Side-chain replacements in an antibody Fv against an IS110 family transposase

The target is an IS110 family transposase from Enterobacterales, possibly a single domain of it: MCTLGIDVSKNKIDLCLLTAGPGGKKKHKVLTNEPAVARKVVDWLNAQKCVPESVTVVLEATGIYHENLAYGLHEAGVSVCMANPCRAREF

The starting binder is an antibody Fv with these heavy and light chains: VH: EVQLQQSGPDLVKPGASVKISCKTSGYKISFYDAHWVKQSHGKSLEWIGGIDGFDDKTSYNQKFKDKATMTVDKSSSTGYMELRSLTSEDSAVYYCTRYIRLSENGGYLLYWGQGTLVTVSS VL: DIQMTQTTSSLSASLGDRVTITCSASQGVSNYLNWYQQKPDGTVKLLIYYADDLNSGVPSRFSGSGSGTDYSLTISNLEPEDIATYYCQQDSSSPSTFGGGTKLEIK

Predicted complex (target, then binder):
């Protein structure tokens, strides 16, 4: 199981991926926060051999800049959870 | 649960066309590539081509370039493949698949539809 | 086009056996080599991708190996549900191509 943390800002998102396995590797990537960004996250997950449907994403919910990404990832079949500073437990 | 549900079997006349559908559930086709594979009776699998569900870009096996046309309807999360000018050589089972791109150099076919039998009568 | 060759078209084995199915390419495929299982009812599943990566939900008795032009699929403890035809596929060069298949039967 792969776990993905995303820190979302106006112009960029910072990805931190922990891949499955006993000594799971930590990988990071920065992407431009644009309308197609959810597809690019999915493409990156696939390249890391993380099937999107088996990934849990934790998003930092600051302001409104994360809403498009969260919706897109959900449509791609990714489990999305929200984290501090917001009340994200409902995902 | 990921599913690729294909349209049912078709019996068609030579020279006609058939359009096979592939409805995805558990994900939106607009986020992935759909690839199509042919299997004639008693023969191996042949790759027909792929379509990027995001931007509709296609890649065809040259053998099928003048035979097959792939499209995607994003609103219904459904891929389509039309086969035209049918002959007996087109009688086969056709699979839709969700392609996973590992890199710019290649990938694999993760999820497969159940297959659609096309029979071209004489 | 890269030709994929599975020299054994049919293979008989006993339950519990270790079975190896081979696949060779007419040129190197840089580990973009996948294995698929097709059941008698036509259902197709991915077993192994990128030469040796096991797909999620596939039993650990399946493994892949090889590099360059020569690849293998191994079933370490044959079970009744493993009756199927096994296909290799290269996706290193367009068009993607498949081997001729190896039909596995239980004695």
């Amino acid at each position: 199981m792969c776990t993905l943390g995303i820190d979302v800002s106006k112009n960029k998102i910072d990805l931190c991926l922990l891949t499955a396995g006993p000594g799971g590797k930590k990988k990071h990537k920065v992407l431009t926060n644009e309308p197609a960004v959810a597809r690019k996250v999915v493409d990156w997950l696939n390249a890391q051999k993380c099937v999107p449907e088996s990934v849990t994403v934790v998003l930092e919910a600051t302001g409104i800049y994360h809403e498009n990404l969260a919706y897109g990832l959900h449509e791609a079949g990714v489990s999305v959870c929200m984290a501090n500073p917001c009340r994200a437990r409902e995902f | 649960e990921v599913q690729l549900q294909q349209s049912g079997p078709d019996l068609v006349k030579p020279g006609a066309s058939v359009k096979i559908s592939c409805k995805t559930s558990g994900y939106k086709i607009s986020f992935y590539d759909a690839h199509w594979v042919k299997q004639s009776h008693g023969k191996s699998l042949e790759w027909i081509g792929g379509i990027d569900g995001f931007d509709d870009k296609t890649s065809y096996n040259q053998k099928f370039k003048d035979k097959a046309t792939m499209t995607v309807d994003k609103s219904s999360s459904t891929g389509y493949m039309e086969l035209r000018s049918l002959t007996s050589e087109d009688s086969a089972v056709y699979y839709c698949t969700r392609y996973i791109r590992l890199s710019e150099n290649g990938g694999y076919l993760l999820y497969w539809g159940q297959g659609t039998l096309v029979t071209v009568s004489s | 086009d890269i030709q994929m060759t599975q020299t054994t078209s049919s293979l008989s084995a006993s339950l519990g056996d270790r079975v190896t199915i081979t696949c060779s390419a007419s040129q190197g495929v840089s580990n973009y080599l996948n294995w698929y299982q097709q059941k008698p009812d036509g259902t197709v599943k991915l077993l192994i991708y990128y030469a040796d990566d096991l797909n999620s939900g596939v039993p650990s008795r399946f493994s892949g190996s090889g590099s360059g032009t020569d690849y293998s699929l191994t079933i370490s403890n044959l079970e009744p549900e493993d009756i199927a035809t096994y296909y290799c596929q290269q996706d290193s060069s367009s068009p993607s191509t498949f081997g001729g298949g190896t039909k596995l039967e239980i004695k």

The site combines helical residues of the target (A36, A38, R39, V42, N46, A47, G72, E75, A76) with loop residues (K49, V51, P52, E53, G77), so small nonpolar side chains lie among charges of both signs. Numbering runs sequentially along each chain, not by an antibody convention. All structures and binding effects here are computed, and none has been measured. Each candidate carries one replacement in the template, meaning the best design so far, and is compared with it.

We begin with heavy-chain R101F in CDR-H3, where the arginine only grazes target D43, N46 and A47. The candidate scores far below the template and is set aside. The model cannot place it reliably, and such light contacts do not explain so large a loss. The arginine may offer a longer-range attraction to D43, or simply suit a position exposed to water.

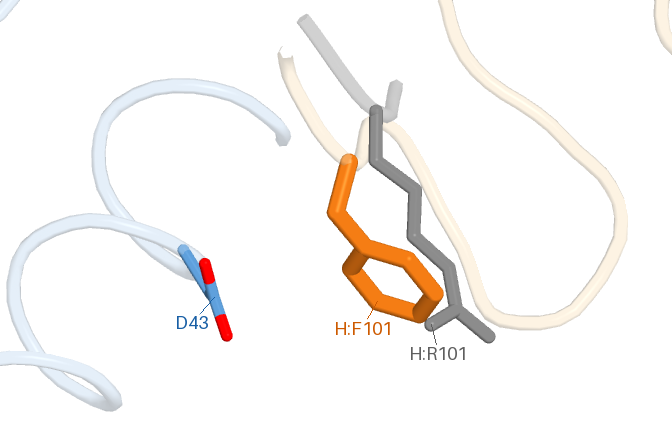
Heavy-chain R101F near target D43, with the old side chain gray, the new one orange and target residues blue. In every panel, a dashed line is a polar contact in that particular model; some don't hold up in repeat predictions, and the text doesn't count them.

Next door, heavy-chain I100Y replaces an isoleucine that rests against target N46. Predicted binding is sharply reduced, so the isoleucine stays. No dependable pose emerges, but a long, rigid phenol may fit poorly where a compact branched side chain sits.

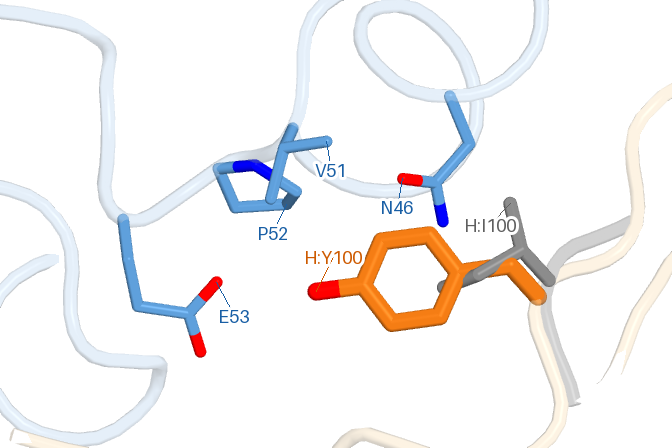
Heavy-chain I100Y with target N46, V51, P52 and E53.

Heavy-chain F31E alters CDR-H1. The phenylalanine lies against target A38, R39, G72, E75 and A76, and its backbone hydrogen-bonds to R39. The calculation strongly disfavors the replacement and leaves the binding mode uncertain. Alanines and a glycine make a shallow nonpolar surface well suited to a flat ring. Glutamate probably forfeits that packing while bringing a negative charge near E75.

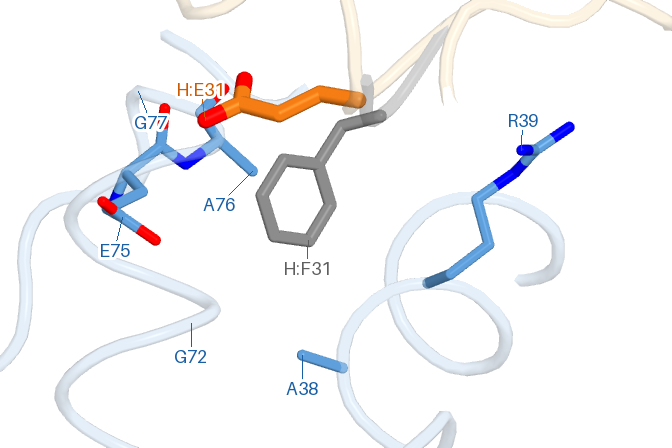
Heavy-chain F31E laid onto the template's pose, with target A38, R39, G72, E75, A76 and G77.

Heavy-chain F31Q puts a neutral amide in place of the same ring, on the same helical patch. It scores below the template, though less drastically than the glutamate, and F31 is kept. Again the pose is unreliable. Together the two results suggest that losing the nonpolar ring is costly in itself and that a negative charge adds to the cost.

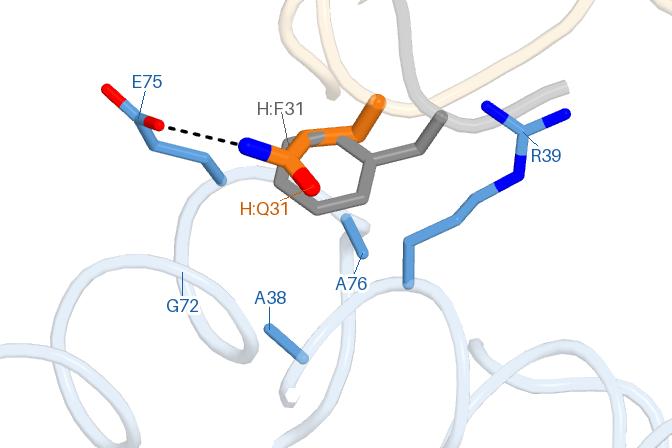
Heavy-chain F31Q with target A38, R39, G72, E75 and A76.

At the base of CDR-H3, heavy-chain R98E replaces an arginine that forms a salt bridge with target E53. The modelled interaction gets much weaker, and the template stands. There is no trustworthy pose to inspect, but the natural inference is that an attractive pair has become two carboxylates that repel.

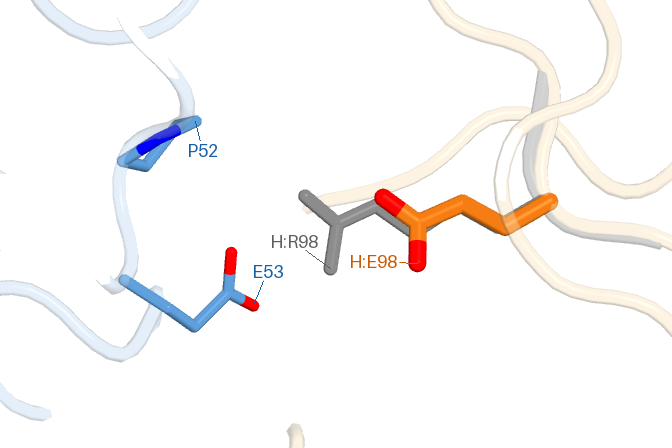
Heavy-chain R98E laid onto the template's pose, with target P52 and E53.

Light-chain Y49W enlarges a framework aromatic that lies against target K49. Predicted binding is essentially unchanged, and the tyrosine is retained. Tryptophan also packs on the lysine, while heavy-chain L110 loses its packing on target V51 and light-chain D53 its packing on K49. Either ring can apparently support the lysine's hydrocarbon stem, and the extra size brings no net benefit.

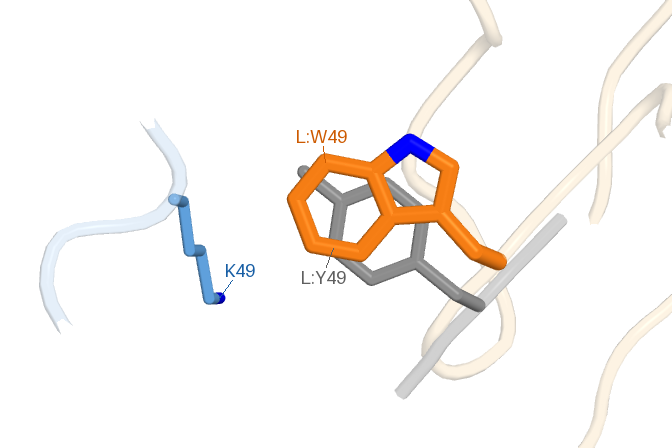
Light-chain Y49W beside target K49.

In CDR-H2, heavy-chain F54V shrinks a phenylalanine that just brushes target A36 and R39. This is computed to be unfavorable and is not carried forward. The complex cannot be modelled with confidence, and the sparse original contacts say little. Perhaps the ring shelters R39 in a way that valine is too short to match.

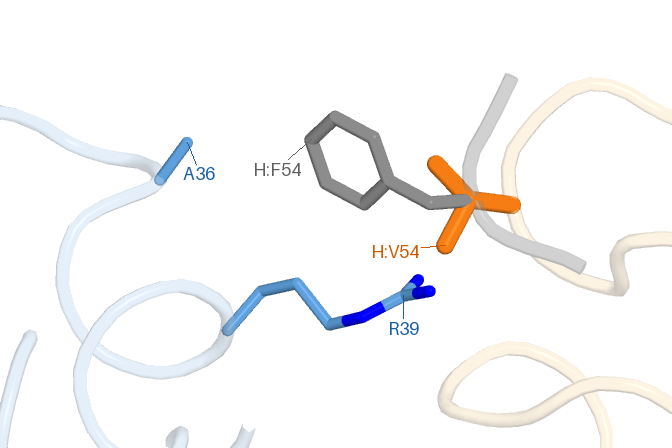
Heavy-chain F54V with target A36 and R39.

Heavy-chain R98P returns to the arginine paired with target E53. The candidate falls far below the template and is dropped, with no convincing pose. Proline cannot make the salt bridge and may also distort the base of the loop. Since both glutamate and proline fare badly, the simplest reading is that the arginine itself matters.

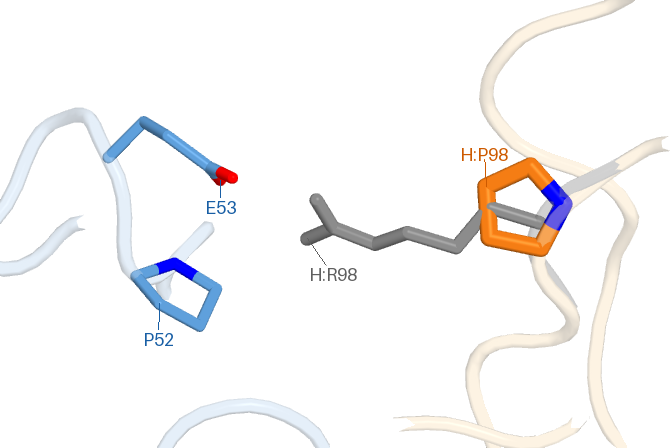
Heavy-chain R98P laid onto the template's pose, with target P52 and E53.

Heavy-chain K28S shortens a CDR-H1 lysine that packs against target E75 and shares a backbone-to-backbone hydrogen bond with it. Predicted binding is improved, and this becomes the template. Serine keeps both interactions, so the lysine's length and charge seem unnecessary, even beside a glutamate. Elsewhere, heavy-chain R101 comes close to the like-charged target R39, hardly an obvious benefit. The contacts do not explain the gain, though a small side chain may let the backbone settle more easily.

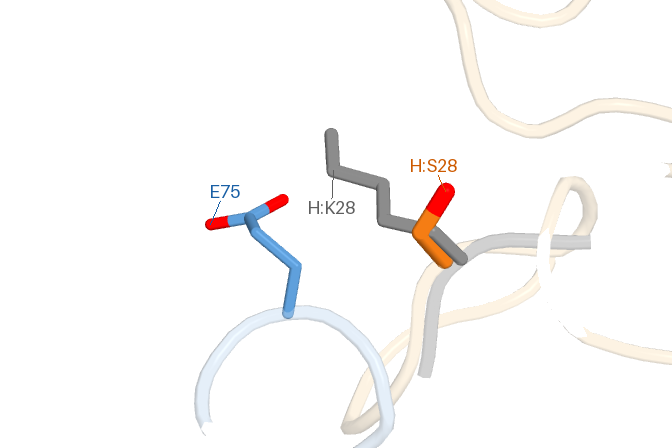
Heavy-chain K28S beside target E75.

In CDR-L2, light-chain D53T replaces an aspartate that packs against target K49 and forms a salt bridge with it. The calculation disfavors the change, so the aspartate remains. Threonine still touches K49 and hydrogen-bonds to it. Heavy-chain Y111 gains packing and a hydrogen bond with target E53, while heavy-chain F54 loses the packing it has on R39 in this template. A neutral hydrogen bond is probably a poor substitute for the charge pair.

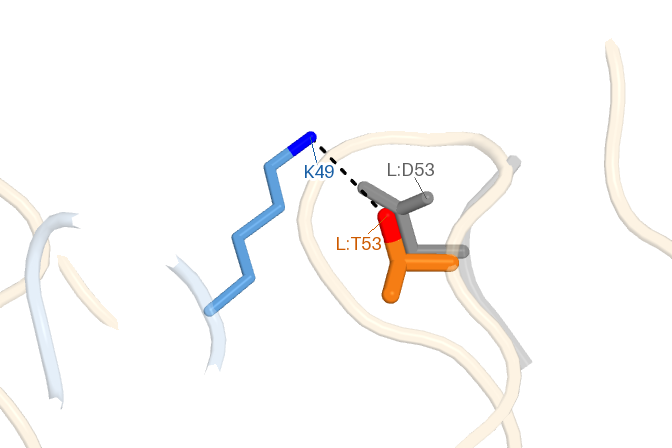
Light-chain D53T beside target K49.

Heavy-chain Y111N, at the end of CDR-H3, replaces a tyrosine in marginal contact with target V51 and E53. The modelled interaction gets stronger, and N111 joins S28 in the template. The asparagine itself only skims E53, but its neighbors gain contacts: heavy-chain R98 and I100 both pack against target P52, and R98 hydrogen-bonds to the backbone of target A76. Removing the bulky ring plausibly lets the loop sit closer, which would make the benefit indirect.

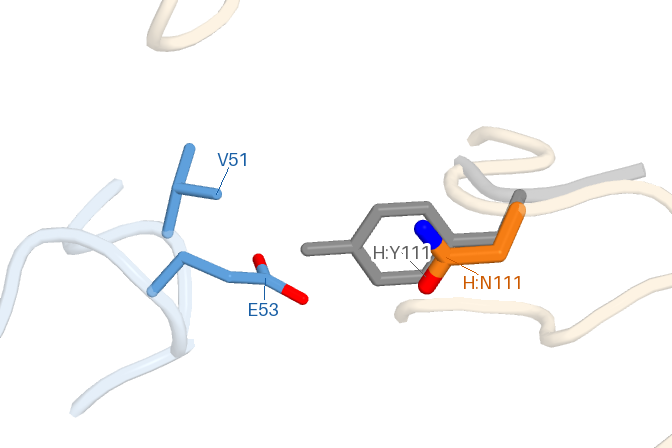
Heavy-chain Y111N with target V51 and E53.

Heavy-chain D33W changes a CDR-H1 aspartate that forms a salt bridge with target R39 in the starting design but hardly reaches it in the present template. The candidate scores above the template and takes its place. Tryptophan is likewise at the fringe of R39. Heavy-chain F54 now packs against target A36, while heavy-chain L102 loses its packing on target K49. With the salt bridge already gone there is probably little to lose, and the indole may help position the neighboring loops.

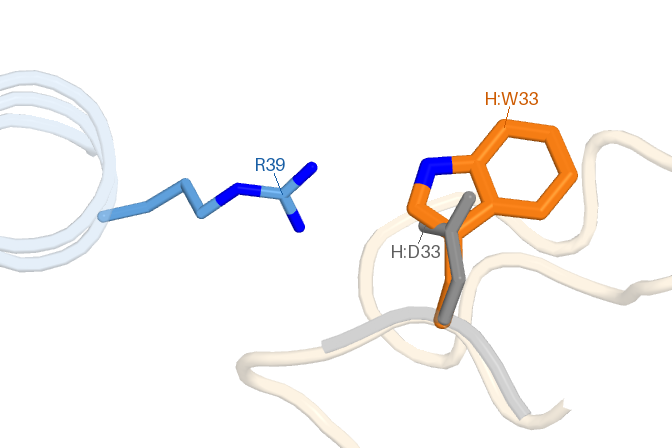
Heavy-chain D33W near target R39.

Heavy-chain D52K reverses the charge of a CDR-H2 aspartate that holds target R39 in a salt bridge. It is computed to be highly unfavorable and is discarded. The pose is uncertain, but lysine would both remove the charge partner of R39 and confront it with another positive group.

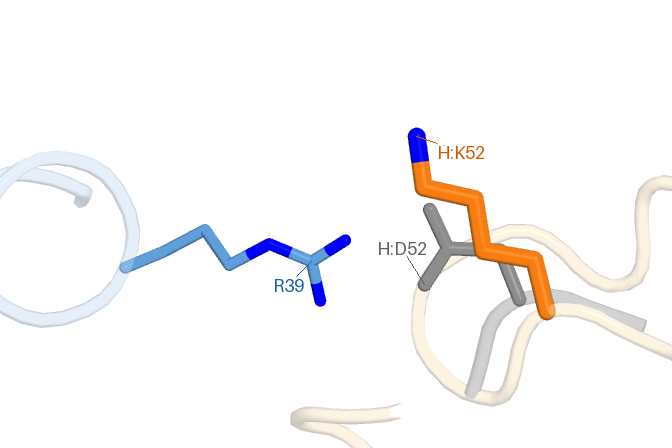
Heavy-chain D52K beside target R39.

Heavy-chain I100Y is now tried in the updated template, where the isoleucine packs against both target N46 and P52. Predicted binding is again greatly reduced, and the isoleucine is kept. This time there is a pose, in which tyrosine touches N46, V51 and P52 and hydrogen-bonds to E53, while heavy-chain Y32 loses its packing on P52. The ring may crowd a neighbor out of place. Added contacts evidently need not mean a better modelled fit.

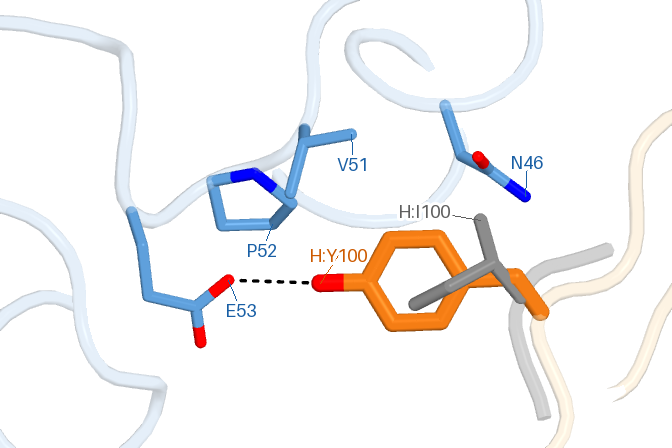
Heavy-chain I100Y in the updated template, with target N46, V51, P52 and E53.

Heavy-chain L102P replaces a CDR-H3 leucine lying at the edge of target N46, A47 and K49. The calculation disfavors it heavily, leaving the template as it is. Proline stays in faint contact with N46 and A47, a change too small to explain the loss. More likely, its restricted backbone and missing amide hydrogen disturb the loop.

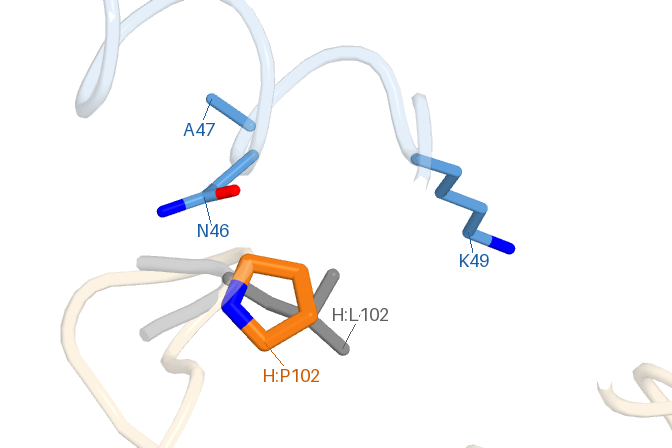
Heavy-chain L102P with target N46, A47 and K49.

The best design overall is heavy-chain K28S/D33W/Y111N with the original light chain. It scores far above the start, and its interface is predicted with confidence. Its sequence is: VH: EVQLQQSGPDLVKPGASVKISCKTSGYSISFYWAHWVKQSHGKSLEWIGGIDGFDDKTSYNQKFKDKATMTVDKSSSTGYMELRSLTSEDSAVYYCTRYIRLSENGGYLLNWGQGTLVTVSS VL: DIQMTQTTSSLSASLGDRVTITCSASQGVSNYLNWYQQKPDGTVKLLIYYADDLNSGVPSRFSGSGSGTDYSLTISNLEPEDIATYYCQQDSSSPSTFGGGTKLEIK

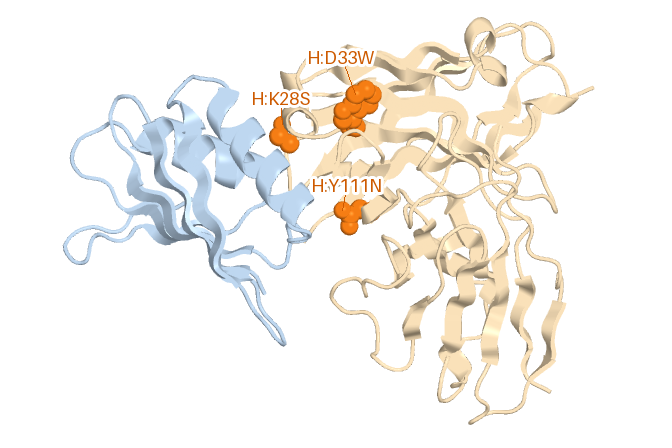
The whole final complex, with the target pale blue, the binder pale orange and the side chains that differ from the start as orange spheres.

For this target, the predictions favor a nonpolar core with well-placed charge partners. The core calls for an aromatic ring at heavy-chain 31 over the patch around target A38, G72 and A76, and a compact hydrophobe at heavy-chain 100 against N46 and P52. Heavy-chain Y32 and L110, both untested, extend this packing over target V42, V51 and P52, and heavy-chain F54 covers A36 and R39. The preferred charge pairs are heavy-chain D52 with target R39, heavy-chain R98 with target E53, and light-chain D53 with target K49, which also rests on an aromatic at light-chain 49.

Around that core, the calculation prefers a small residue at heavy-chain 28, where the backbone makes the hydrogen bond to target E75, asparagine over tyrosine at heavy-chain 111, and tryptophan over aspartate at heavy-chain 33 once its salt bridge has lapsed. It argues against reversing or removing the paired charges and, in the heavy chain, against polar residues at 31, valine at 54, tyrosine at 100, phenylalanine at 101 and proline at 98 or 102. Light contact alone is a poor guide to which positions can be changed.